User: The target is NADH-quinone oxidoreductase from a Chloroflexota bacterium, possibly just one domain.

Target sequence: MLHPATTATLSPKEIVSRIESLAGPSYEKGRVDHGDAVVAVTPDAWPKLFEALRTDSELSFEQLIDITAVHWPLDDGREFELVWQFRSLSKNLYARVTTRLADGTGVNSATQTFASANYLEREVYDLFGIDFQGHPNLKRILLPQEYEGHPLRKEYPVEGPNFPEDAHRNDLFGELDPDDFWSAIDRAAEE

Starting minibinder, 86 residues: GERRIIRLELRIEEGLNVSVDAFVDDFGDFSTITIKLLIKKNGEVKREFEIFRAPKVPVEYAPQLALAIALYFFRRVRLLVERRRR

Predicted starting complex, target first:
């Protein structure tokens, strides 16, 4: 039988405050989103913040469990949103940290701090064309090497009738409103 | 046009599933990829979200691309479900 999970050692608000402290002048804003700390930082926070998140004695984010990107082509000068998801197993914590980038602007690789970043960054590069400076082998991993272009880049994202009005502001995926998703799950379960 | 469907499904609980479906519509000179997230109860679709659309993709790459993008979204959905249940 698996041992029960360790109780979280910090509240989401405390996690936001701690990351704000670590990011210093690179901090932009923080919020709690469905029980998760979410902190936006400027690109210059990286790569120093990767190391700080991993080694901080109160956070101890041992794992980078995901890197995702959203392309907002109408947000001139801030077209990409990168989202890193961190996990502390020892403290039972989660945090998302985000950075907005202009098209054609890269960001420092997390690979020197988190081995898991290797393939995650290649996936984002493959699909979005975002450069990860310092990555040891930044090449396509999902699509053929001869494929031209990056398929998840969108000049004109469709805000069609299937997307909630606030989808751009609310989730890890950028294309899906978690509130609508979970409301639909809960409704379906009640049948 | 011919349609190919790639389906990746995650069970939330008995009778309640979520899937990421990639639809590849072949129009000869190009393909359209549409990706939907579907919530199903006992096999019946209760809600769908169109989460991605690429209207003009080279036909020779469309199935590989659709699979790659579906897997990308499926991992995100799995992470969302896992974190919410904690």

What is the site like?

Advisor: It combines a largely hydrophobic patch around target L142 to L152, the acidic D66 and E123, and a helical stretch carrying F181 to A189. The binder covers it with a helix and neighboring strands. All structures and binding outcomes here are computed, and none is measured.

User: What does the binder mutation set I51->V + A54->E + L79->G do?

Advisor: It is predicted to destabilize the complex severely. No reliable pose emerges. L79 originally rests against target D66, and glycine may weaken the helix, but the mutations cannot be separated.

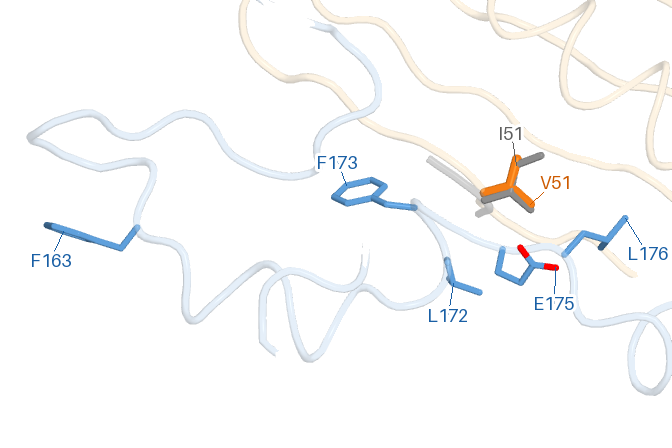
I51->V near target L172 and L176, with the old side chain gray, the new one orange and target residues blue. Here and below, any dashes link polar atoms that lie close in one sampled model; the text follows the consensus of the predictions, so the two can differ.

User: And R47->E + I51->V + R83->H?

Advisor: Predicted binding stays about level. E47 forms a salt bridge with target R187, V51 meets target L172, and H83 replaces a salt bridge to target D36 with a hydrogen bond. The starting design remains the running best.

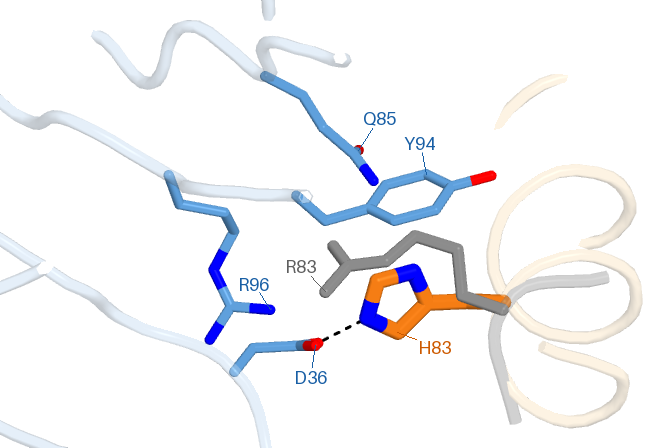
R83->H beside target D36, Y94 and R96.

User: What about K46->N + R76->F + R83->Y?

Advisor: These are predicted to impair binding. The pose becomes uncertain. The original residues pair with target E191, D66 and D36 respectively, so removing their positive charges together may be the cost.

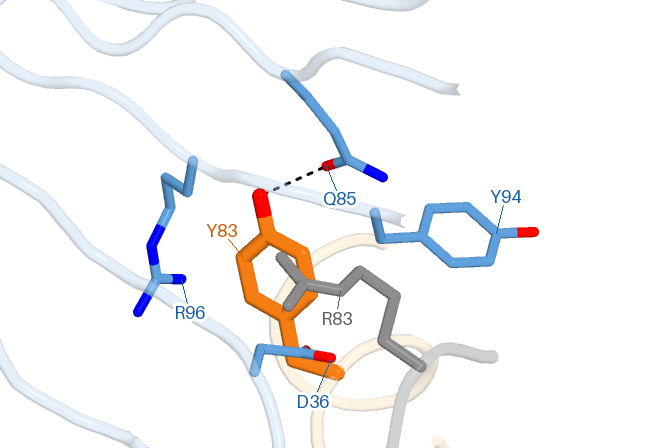
R83->Y beside target D36, Y94 and R96.

User: K41->A alone?

Advisor: The complex is predicted to be about as stable. The hydrogen bond to target A189's backbone disappears and the pose shifts, with new packing on the target helix perhaps compensating.

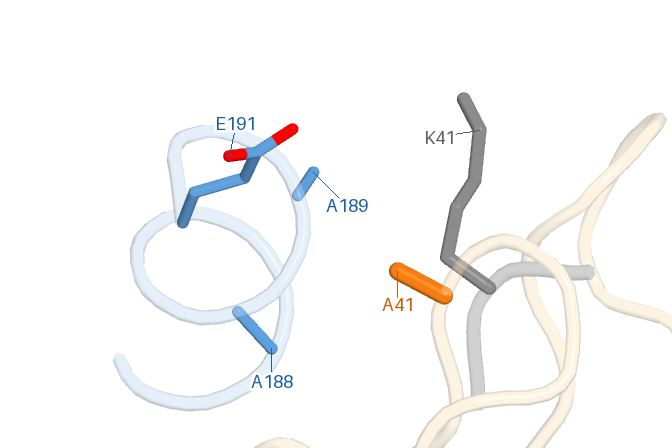
K41->A near target A188, A189 and E191.

User: How does L65->F fare?

Advisor: It makes little predicted difference. The ring keeps leucine's contact with target P151 but loses L143, so the extra bulk brings no evident benefit.

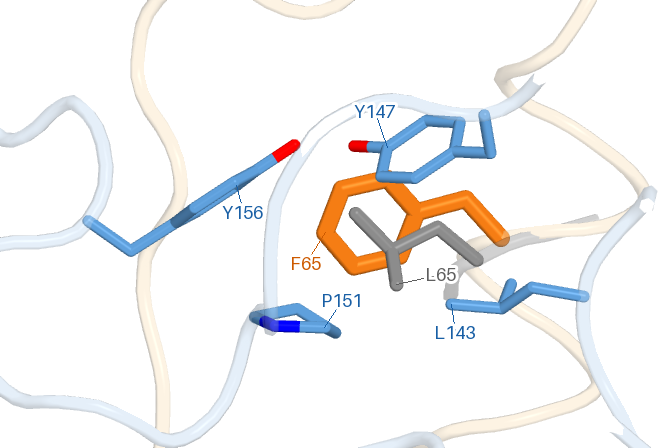
L65->F near target L143 and P151.

User: And F52->W?

Advisor: This mutation is predicted to stabilize the complex and gives a new running best. Both rings lie against target L152. The larger indole may cover that hydrophobic surface better, though it gains no new partner.

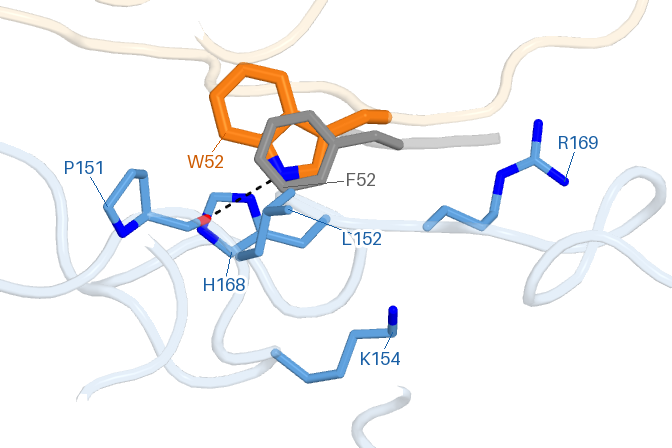
F52->W beside target P151 and L152.

User: What follows from V24->I + I33->V + R47->E?

Advisor: Binding is predicted to improve, and all three carry forward. Binder positions 24 and 33 have no lasting target contact, while E47 reaches target A184 and pairs with R187. That charge match is plausible, but the mutation also appears in the neutral second round, so credit is uncertain.

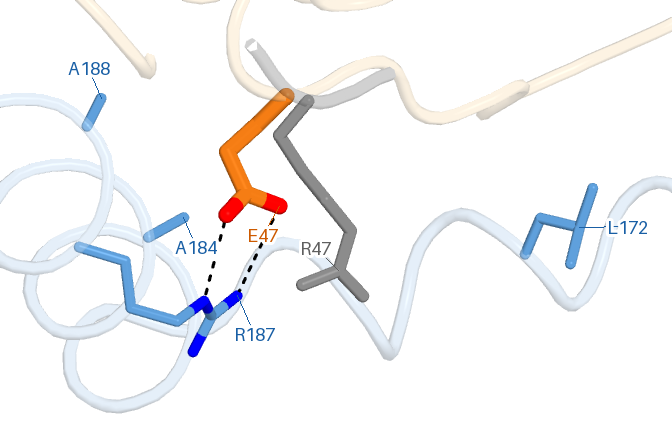
R47->E beside target A184 and R187.

User: What does F73->Y do?

Advisor: Predicted stability hardly moves, so it is not kept. The ring stays on target L152, gives up F173 and gains a hydrogen bond to G174's backbone, apparently an even trade.

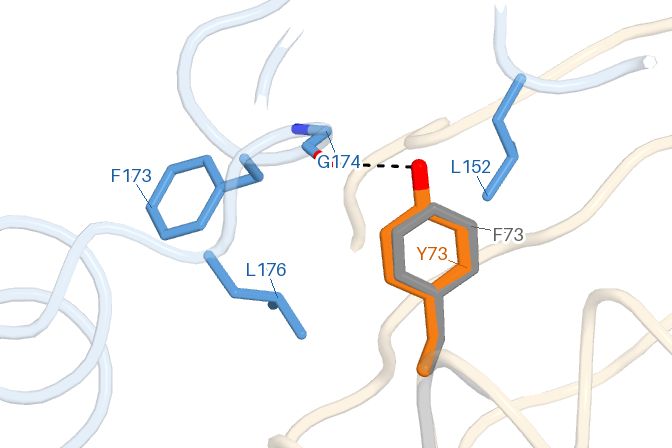
F73->Y among target L152, F173 and G174.

User: And A54->K + E60->K + F73->Y?

Advisor: Together they are predicted to improve binding, and they join the running best. Y73 now lies against target G174 and L176, K54 only grazes target Y147, and K60 has no steady partner. Since the tyrosine alone is neutral, added positive charge near an acidic target may matter, but contacts do not settle it.

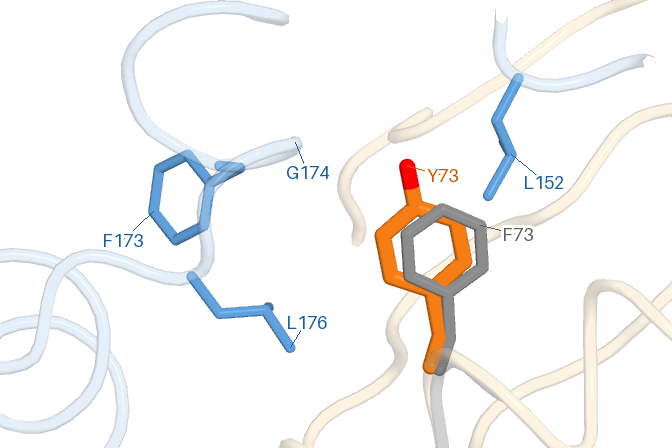
F73->Y among target L152, G174 and L176.

User: How about F49->W + E50->L + Y61->H?

Advisor: This combination is predicted to destabilize the complex. W49 spreads across target L176, D180, F181 and A184, but L50 finds no partner, and H61 loses tyrosine's contact with target E146.

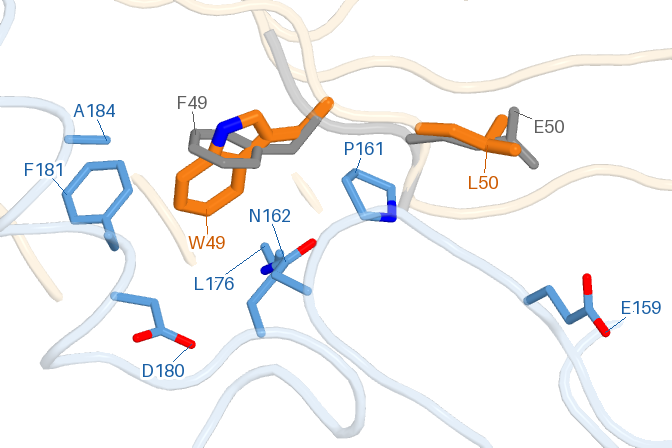
F49->W + E50->L with target N162, L176, F181 and A184.

User: And Y61->H by itself?

Advisor: It is predicted to impair binding sharply. Histidine still touches target P144 and Y147, but not E146. The smaller, more polar ring probably covers this loop less well, although the penalty is large for so modest a contact change.

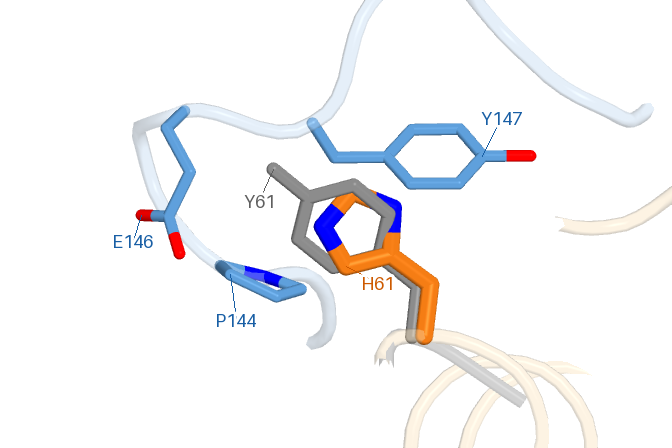
Y61->H beside target P144, E146 and Y147.

User: What happens with E50->D + R76->K + R78->P?

Advisor: The set is predicted to stabilize the complex greatly and becomes the running best. R76 had been hydrogen bonding to the target backbone at G174 and E175, whereas K76 forms a salt bridge with target D66 and a hydrogen bond with T68. D50 only brushes target R169, and P78 has no steady contact. Lysine's charge pairing is an appealing explanation, but no round isolates it.

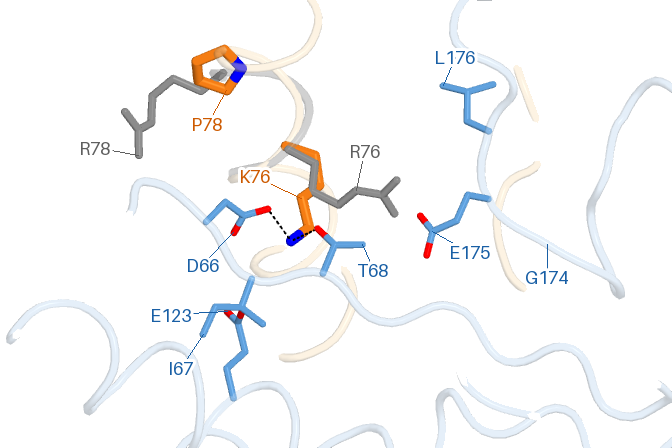
R76->K + R78->P with target D66, T68, G174 and E175.

User: F49->W + Q64->I + R75->K?

Advisor: Predicted binding is essentially unchanged, and none is kept. W49 exchanges target L176 and D180 for F181, and I64 loses the hydrogen bond to target L142's backbone. K75 still pairs with target E123, but no longer with D66.

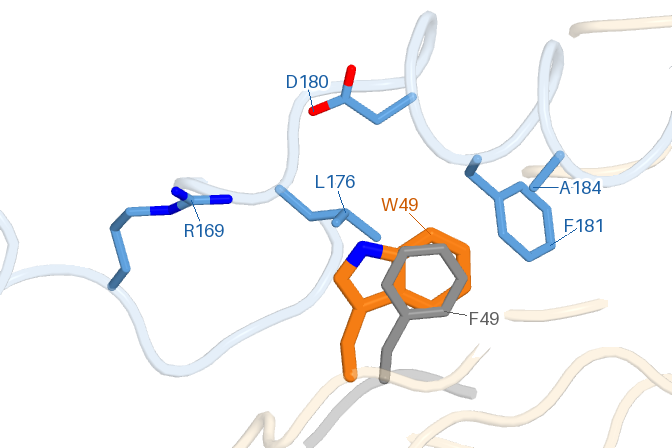
F49->W near target L176, D180, F181 and A184.

User: What about E47->D + E82->G + R86->Y?

Advisor: They are predicted to impair binding. D47 preserves the salt bridge to target R187. However, G82 loses a hydrogen bond to target Y94, and Y86 loses contact with both Y94 and D36, making the binder's C-terminal end the likelier cause.

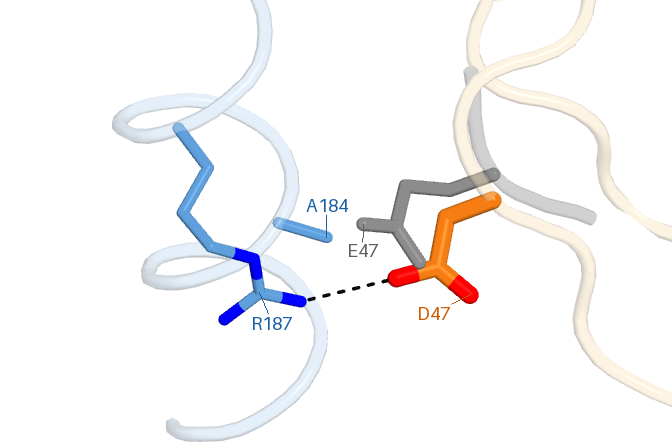
E47->D beside target A184 and R187.

User: And R75->F?

Advisor: The mutation is roughly neutral for predicted stability and is left out. Salt bridges to target D66 and E123 vanish, and the ring finds no steady partner. Those bridges therefore seem dispensable here.

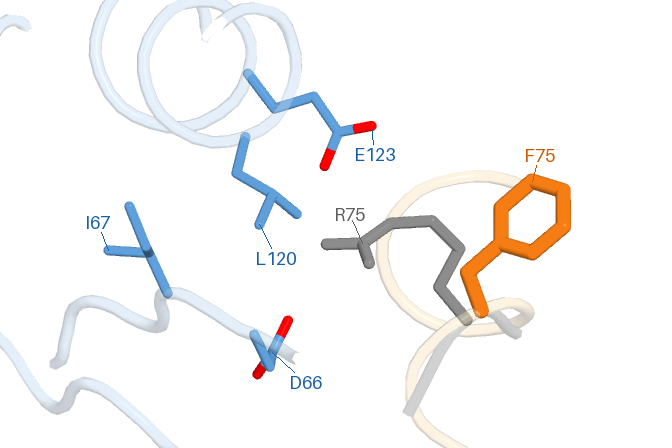
R75->F near target D66 and E123.

User: What does Q64->P do?

Advisor: Again, the predicted complex is about as stable. Proline stays against target P144 but loses the hydrogen bond to L142, which seems to contribute little. The running best stands.

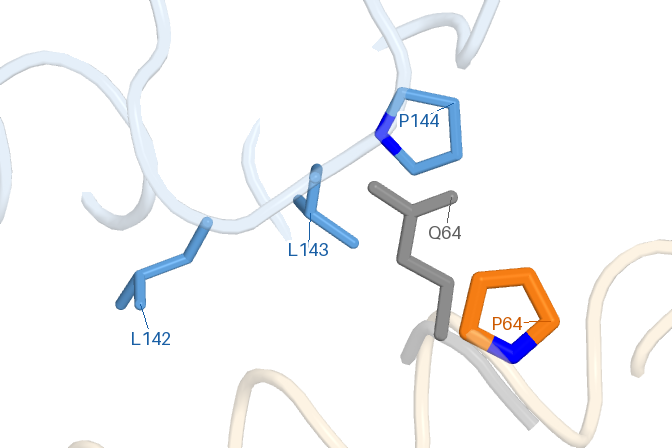
Q64->P beside target L142, L143 and P144.

User: Which design is best overall?

Advisor: The one from round twelve, predicted to bind far better than the start, with a confidently modelled interface. It carries V24->I + I33->V + R47->E + E50->D + F52->W + A54->K + E60->K + F73->Y + R76->K + R78->P.

Its sequence: GERRIIRLELRIEEGLNVSVDAFIDDFGDFSTVTIKLLIKKNGEVKEEFDIWRKPKVPVKYAPQLALAIALYYFRKVPLLVERRRR

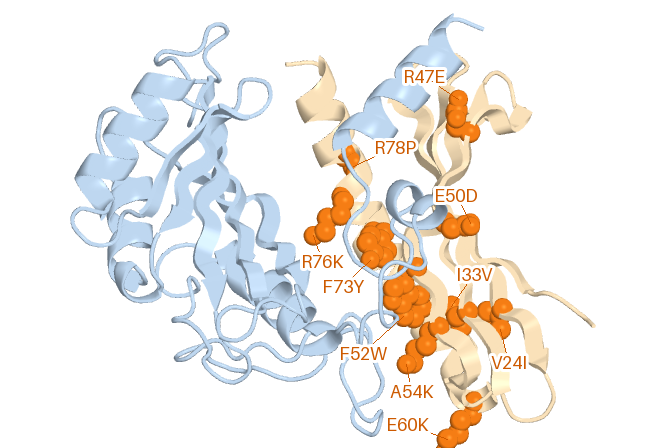
The final complex, with the target pale blue, the binder pale orange and side chains that differ from the start as orange spheres.

User: So what does this target want from a binder?

Advisor: The predictions favor large aromatics on the hydrophobic patch: tryptophan at binder position 52 against target P151 and L152, and tyrosine at 61 against target P144 to Y147. These have the clearest support from single mutations. Binder L65, A68, I69 and Y72 fill out that patch, while V18, L37, I39, L80 and V81 surround target F181, though most of these are untested.

Among polar contacts, the favored design places K76 at target D66, E47 at target R187, and E82 and R86 around target Y94 and D36. The evidence for these comes only from combined mutations. Binder positions 41, 64 and 75 appear tolerant.

The predictions argue against histidine at 61. They also counsel caution over glycine at 79 or 82, and over stripping the positive charges from 46, 76 and 83 together.